An arginine in a loop of the target, a dinitrogenase iron-molybdenum cofactor biosynthesis protein, lends its long, positively charged side chain to a site that also includes a glycine-rich stretch and two helices. The binder is a three-helix miniprotein of 69 residues. Every structure and outcome here is computed, and none comes from a measurement.

Target sequence: MKIAITSQGKELDSQVERRFGRAPFFIIADTDEDSNEAVANEAARAGGGAGVKAAEFLIQKGVTKVVTGNVGPNAFQTLSAAGVTILTVSGGSVRDAIENAKHGSDDSIDSPTVGSHHGMR

Starting binder: SNPAAEWDAGVPLPELIMRLARAPMVAAEIERERMRKRGEDSPAAVRRMLRRRLRNFLRAARNAIRNAQ

Predicted complex (target, then binder):
Amino acid sequence: MKIAITSQGKELDSQVERRFGRAPFFIIADTDEDSNEAVANEAARAGGGAGVKAAEFLIQKGVTKVVTGNVGPNAFQTLSAAGVTILTVSGGSVRDAIENAKHGSDDSIDSPTVGSHHGMR
Amino acid sequence: SNPAAEWDAGVPLPELIMRLARAPMVAAEIERERMRKRGEDSPAAVRRMLRRRLRNFLRAARNAIRNAQ
């Protein structure tokens, strides 16, 4: 599977960028190939719709999980419509974000969202 | 500098609807191509994948409607 982390830089030790659509980089971890790729976010320069455009880019890259800080409503809806899991973090390194996203969380699409009717976190 | 509202409001409504409708279709096509490369793309396997994605999309849409109330 492919996991995208919004990043302030190209390195795994870079800090997670809290803004989804305006992040300067995505780091895309491929857990099947155990590889990582840093990609510049071209949508960050968009005058409007940066979040939707970033989401579409990641969907076309085959990303199934996104780790970020904040996602706007249109970007959230675009990712959710494609079945992409969104995990939010308050910060930390991209390396840590990748490891946290890999641990027993492959089908945790409902765990990080508040839309579950279970009402428990 | 651009106001934050212009970032989301810069997409005309018909275009936004089309982009949202396309997102699950693009994702399904990518998964189908991955299945094909692995030799796992029998018609039955593809149908199961599409049914799963449709079910997930409908659940997400229902939750979005409920959260907007």

In the starting model, Trp7 and Asp8 of the binder's first helix rest against target Arg22 and Asn74, respectively. The second helix lies across the target's helices, and the third reaches target Gln77 and Ala82. Each variant is made from, and compared with, the parent sequence, meaning the best design so far. Mutations always refer to the binder.

The first variant combines leucine 16 to methionine, in the second helix, with arginine 53 to glutamate, in the third. Due to this pair, the predicted interaction is undermined. In the parent, Leu16 lies against target Asn74, and Arg53 hydrogen-bonds to the backbone of target Ala82. Glutamate cannot donate such a bond, but the variant has no reliable placement on the target, and neither mutation can be blamed alone.

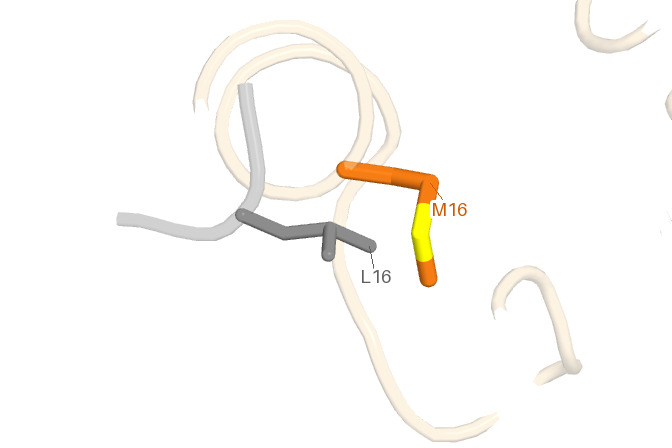
Leucine 16 to methionine, with the old binder laid onto the new pose and no target residue near enough to draw; close-ups show old side chains in gray, new ones in orange and target residues in blue. These views use one predicted model apiece and draw its polar contacts as dashes; the text goes by what most predictions agree on, which may be fewer bonds.

Valine 26 to arginine, in the second helix, is predicted to be an affinity-reducing change. Valine nestles against target Ile59 and Gln60. The arginine's contacts are uncertain, but a long, charged side chain plausibly fits poorly where a compact, nonpolar one meets an isoleucine.

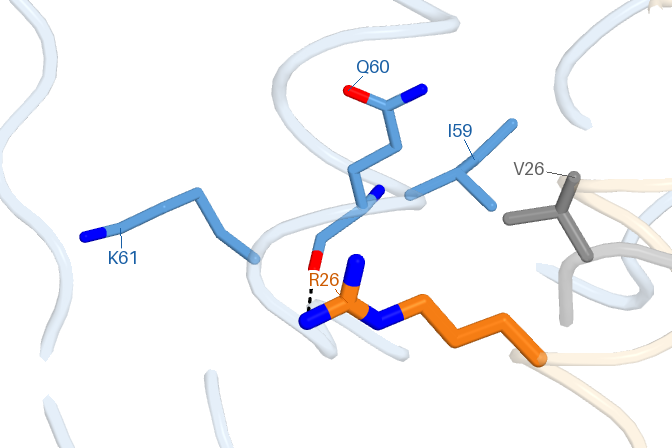
Valine 26 to arginine, with target Ile59, Gln60 and Lys61.

After alanine 23 to valine and alanine 27 to leucine, both in the second helix, modelled binding is reduced. Ala23 only grazes target Ile59, Thr78 and Ala82, while Ala27 sits against that same Ala82. There may be too little room for larger side chains, although the variant yields no dependable pose and the two effects cannot be separated.

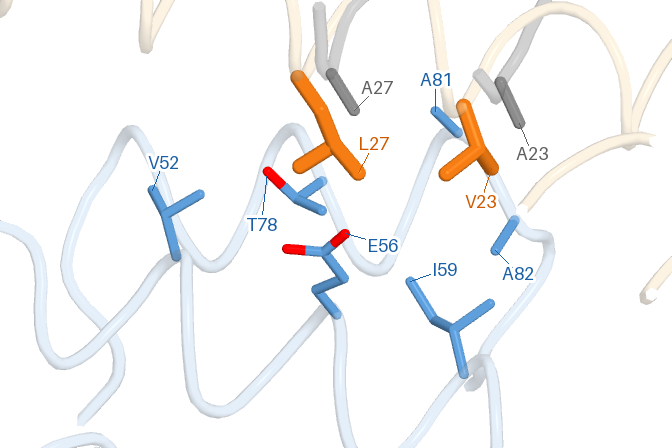
Alanine 23 to valine and alanine 27 to leucine, with the old binder overlaid on the new pose, beside target Val52, Glu56, Ile59, Thr78, Ala81 and Ala82.

Mutating phenylalanine 57 to leucine, in the third helix, weakens the computed interaction. The ring makes only glancing contact with target Ala81, and the variant cannot be placed with confidence, so the contacts do not explain the loss.

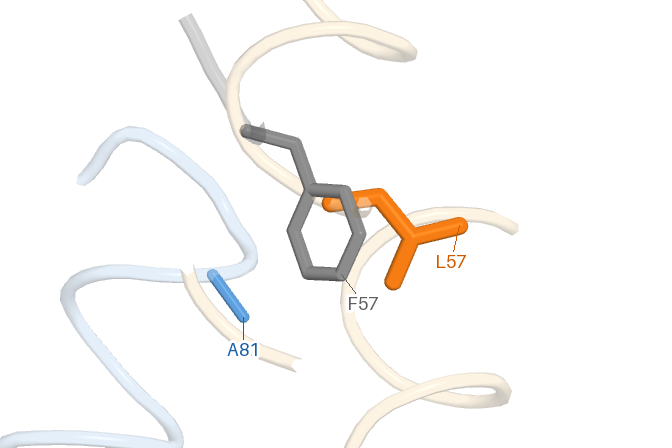
Phenylalanine 57 to leucine, with target Ala81.

Arginine 66 to asparagine, near the end of the third helix, is expected to be roughly affinity-neutral. Arg66 has no lasting contact with the target, which may explain the indifference, though the variant's pose is uncertain. The starting design remains the parent sequence.

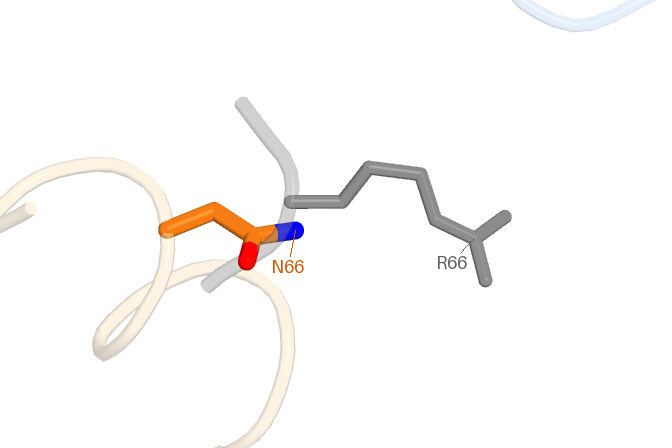
Arginine 66 to asparagine, with the old binder overlaid on the new pose and no target residue within drawing range.

After alanine 5 to serine and tryptophan 7 to aspartate, both in the first helix, predicted binding is improved. Ala5 has no steady partner, whereas Ser5 brushes target Gly72 and Pro73. Asp7 lies against target Arg22 as the tryptophan does, adds a salt bridge to it, and forms backbone-to-backbone hydrogen bonds with target Ala50 and Gly51. Nearby, binder Ala4 settles against target Asn70 and Val71, and binder Asp8 gains a hydrogen bond to the backbone of target Ala75.

One reading is that losing the bulky ring lets the helix approach the glycine-rich stretch, where the target's backbone is easy to reach. Neither mutation is tested alone, however, and both are carried into the new parent sequence.

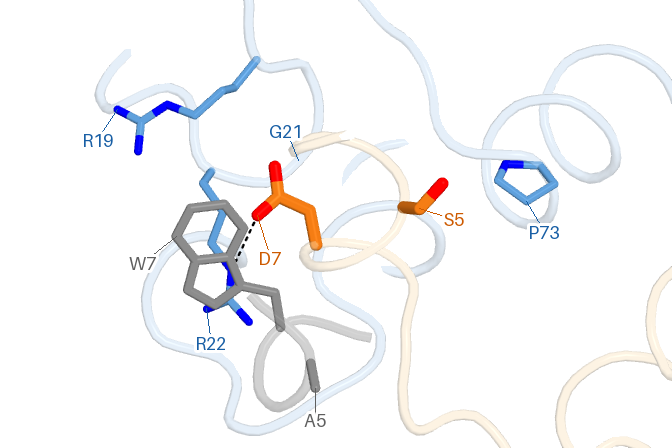
Alanine 5 to serine and tryptophan 7 to aspartate, with the old binder overlaid on the new pose, beside target Arg19, Gly21, Arg22 and Pro73.

Valine 26 to arginine, made on this new parent, severely undermines the predicted interaction. The valine again rests on target Ile59 and Gln60, and again no trustworthy pose emerges with arginine. A loss on two backgrounds suggests that the mismatch belongs to this position.

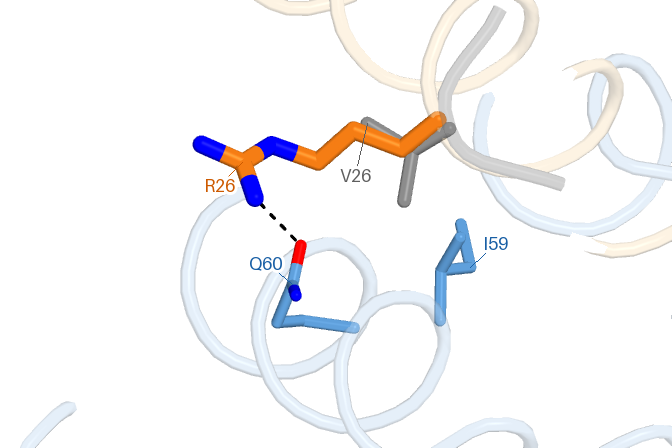
Valine 26 to arginine, with target Ile59 and Gln60.

Aspartate 8 to asparagine, in the first helix, is computed to be an affinity-reducing change. Asp8 fits against target Gly72, Asn74 and Ala75 and hydrogen-bonds to the backbone of Asn74 and Ala75. Asparagine only leans on Asn74. The binder shifts, its Ala4 leaves target Asn70 and Val71, and its Asp7 no longer packs against target Arg22.

Target Asn74 and Ala75 lie in the first turn of a helix, where free backbone NH groups and a partial positive charge welcome a carboxylate. That probably explains why a neutral side chain of nearly the same shape falls short.

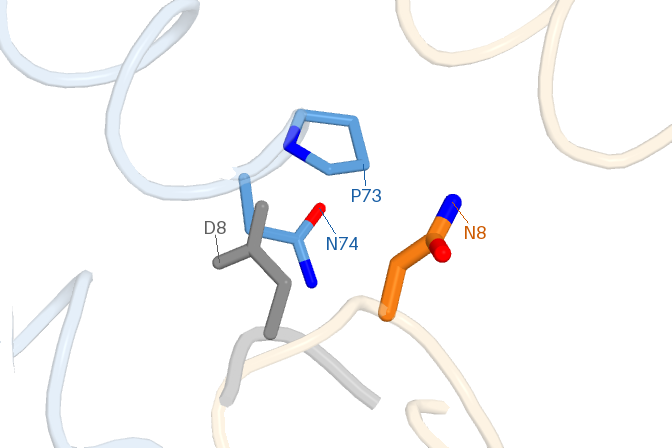
Aspartate 8 to asparagine, with the old binder overlaid on the new pose, beside target Pro73 and Asn74.

After arginine 53 to tyrosine, modelled binding is greatly improved. This third-helix position trades a hydrogen bond to the backbone of target Ala82 for packing against that residue. Elsewhere, the backbone of binder Asp8 gains a hydrogen bond to target Asn74. A flat ring may cover this alanine-rich helix end better than a flexible, charged chain, although the contact changes are modest for so large an effect. Tyr53 joins the parent sequence.

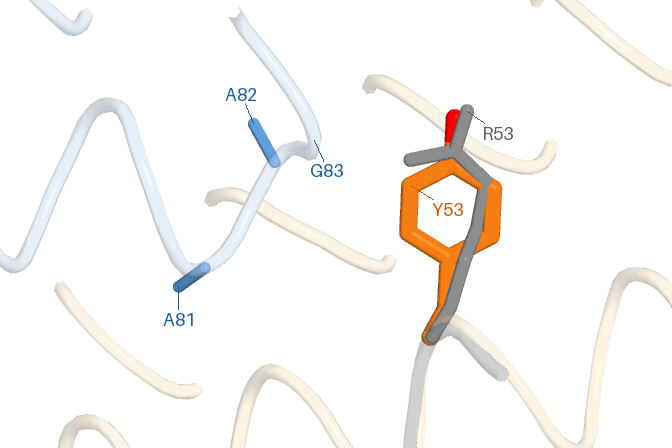
Arginine 53 to tyrosine, with target Ala81, Ala82 and Gly83.

With aspartate 8 to isoleucine, the predicted interaction is badly weakened. Aspartate touches target Gly72, Pro73 and Asn74 and hydrogen-bonds to Asn74 and Ala75, while isoleucine scarcely reaches Asn74. The neighbors suffer too: backbone hydrogen bonds disappear between binder Asp7 and target Ala50 and Gly51, and between binder Ala9 and target Gly49. Together with the asparagine variant, this suggests that the carboxylate anchors the surrounding segment.

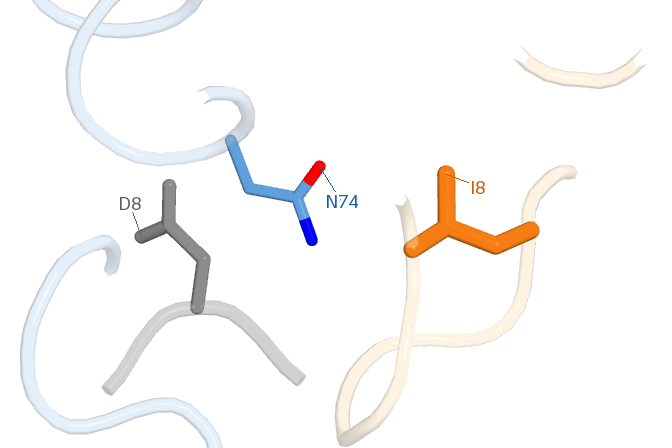
Aspartate 8 to isoleucine, with the old binder overlaid on the new pose, beside target Asn74.

Aspartate 7 to alanine is predicted to be an affinity-neutral change. Alanine gives up the salt bridge to target Arg22 and a hydrogen bond to its backbone, yet still touches that arginine and keeps the backbone bonds to target Ala50 and Gly51. The charge pair therefore seems dispensable, as salt bridges often are when water competes for them. The parent keeps Asp7.

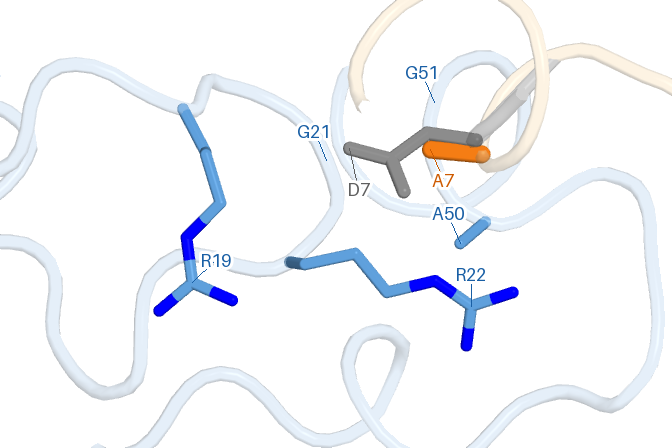
Aspartate 7 to alanine, with target Arg19, Gly21, Arg22, Ala50 and Gly51.

After alanine 4 to serine in the first helix and asparagine 63 to arginine in the third, computed binding is reduced. Ala4 has no persistent contact in this parent's model, while Ser4 meets target Val114. Position 63 lies against target Gln77 with either side chain. These contacts offer no clear reason for the loss, and the pair is dropped.

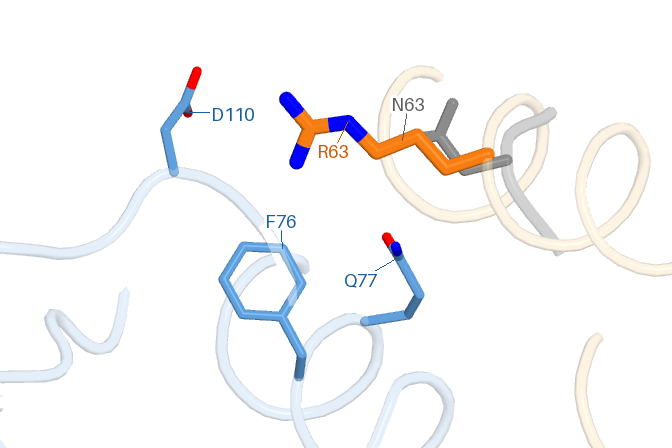
Asparagine 63 to arginine, with target Phe76, Gln77 and Asp110.

Mutating leucine 20 to asparagine, in the second helix, strongly undermines the modelled interaction. Leucine lies across target Gln77 and Thr78, and asparagine replaces that packing with a hydrogen bond to Thr78. A salt bridge also appears between binder Arg22 and target Glu56. Polar groups must shed water before they pair, so these new bonds probably cannot repay the loss of nonpolar contact.

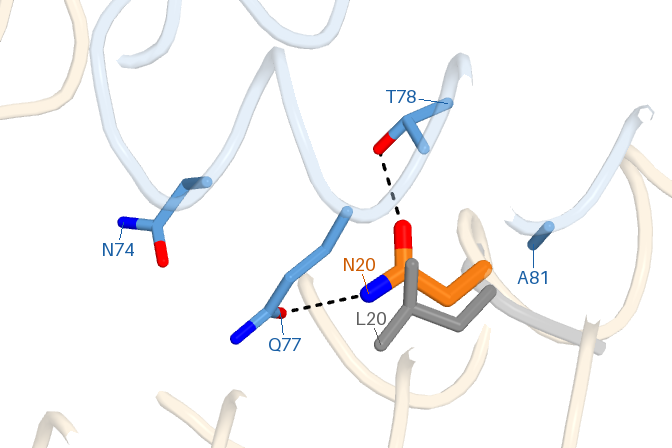
Leucine 20 to asparagine, with target Asn74, Gln77, Thr78 and Ala81.

Aspartate 7 to leucine is expected to be a sharply affinity-reducing change. Leucine presses against target Gly21 and Arg22 and retains the backbone bond to target Ala50, but loses the one to Gly51, along with the polar links to Arg22. Binder Arg19 also comes close to the like charge of target Lys53. Since alanine is tolerated without a charge, the likelier problem is bulk that disturbs the backbone pairing.

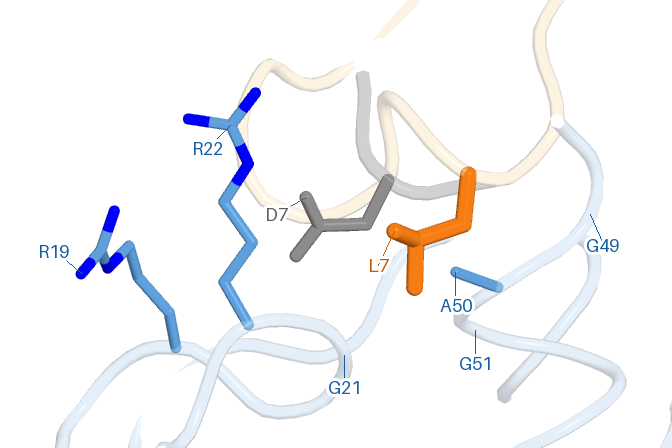
Aspartate 7 to leucine, with target Arg19, Gly21, Arg22, Gly49, Ala50 and Gly51.

After proline 3 to tryptophan, early in the first helix, predicted binding is essentially unchanged. Proline has no regular partner in this parent, whereas tryptophan leans on target Arg19. An added contact at the rim evidently need not bring a gain, and Pro3 stays.

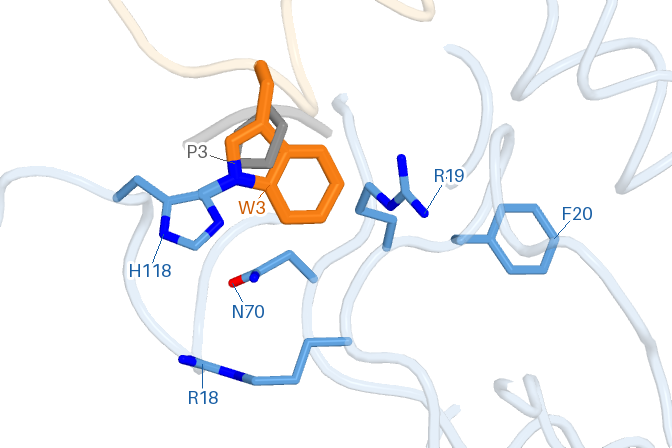
Proline 3 to tryptophan, with target Arg18, Arg19, Phe20, Asn70 and His118.

Mutating aspartate 7 to serine leaves the computed interaction largely undisturbed. Like alanine, serine loses the salt bridge and hydrogen bond to target Arg22 while preserving contact with it and the backbone bonds to target Ala50 and Gly51. This supports the inference that small size matters more here than charge. The parent sequence is retained.

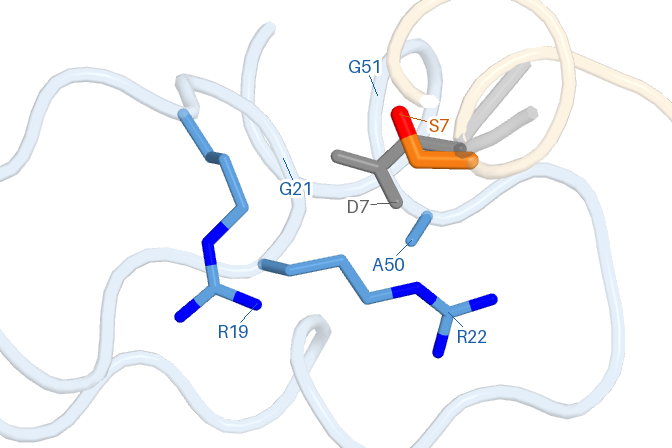
Aspartate 7 to serine, with target Arg19, Gly21, Arg22, Ala50 and Gly51.

Proline 24 to alanine, in the second helix, is predicted to be an affinity-enhancing change. Both residues sit against target Ala81, but in the variant binder Leu20 reaches it too. Proline lacks the backbone NH that a regular helix needs, so alanine may let this helix settle more closely onto the target. Ala24 is carried forward.

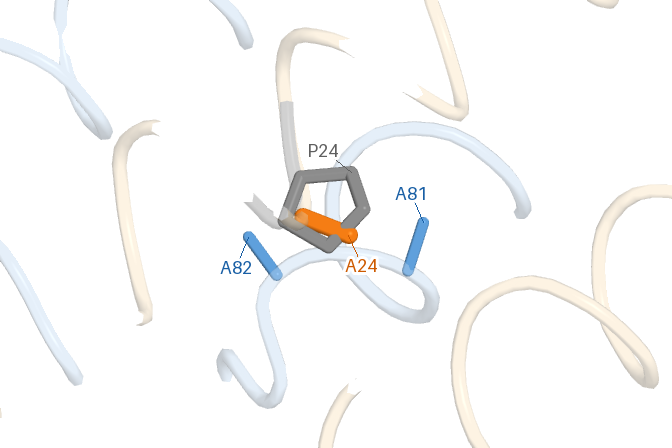
Proline 24 to alanine, with target Ala81 and Ala82.

After isoleucine 30 to tryptophan, further along the second helix, modelled binding is about the same. Isoleucine touches target Gln60 and Gly62. Tryptophan extends this to target Lys61 and hydrogen-bonds to the backbone of target Ile59 and Gln60. Meanwhile, binder Arg34 loses its packing and hydrogen bond with target Gly62, but escapes the like charge of target Lys2. Gains and losses may cancel, and Ile30 stays.

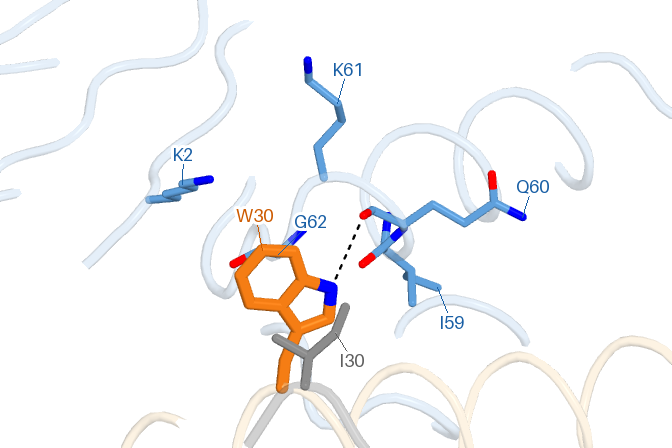
Isoleucine 30 to tryptophan, with target Lys2, Ile59, Gln60, Lys61 and Gly62.

The best design overall carries alanine 5 to serine, tryptophan 7 to aspartate, proline 24 to alanine and arginine 53 to tyrosine. It is predicted to bind far better than the starting design, and its interface is modelled with confidence.

Final binder: SNPASEDDAGVPLPELIMRLARAAMVAAEIERERMRKRGEDSPAAVRRMLRRYLRNFLRAARNAIRNAQ

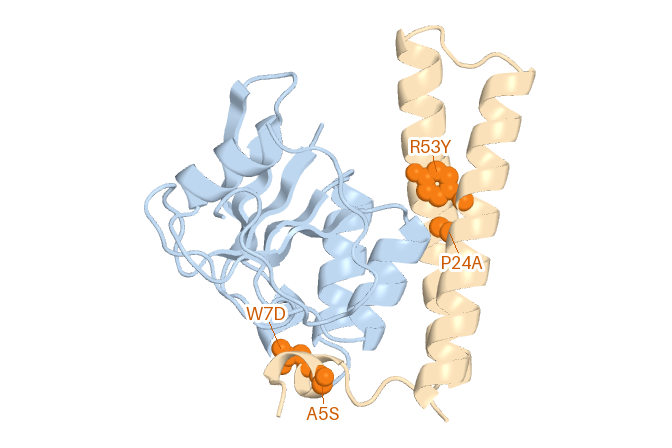
The whole final complex, with the target in pale blue, the binder in pale orange and the side chains that differ from the start as orange spheres.

Against this target, the predictions favor a polar anchor in the binder's first helix. Position 8 calls for aspartate, which hydrogen-bonds to the backbone of target Asn74 and Ala75. Position 7 suits a small residue, whether aspartate, alanine or serine, whose backbone can pair with target Ala50 and Gly51.

Along the target's helices, the predictions favor mostly nonpolar packing: binder Leu20 on target Gln77, Thr78 and Ala81, binder Val26 on target Ile59 and Gln60, alanine in preference to proline at binder position 24, and binder Tyr53 over target Ala82. They argue against asparagine or isoleucine at 8, leucine's bulk at 7, polar asparagine at 20, arginine at 26, leucine at 57, and enlarging 23 and 27 together. Tryptophan at position 3 or 30 adds contacts at the edges of the site but brings no predicted gain in binding.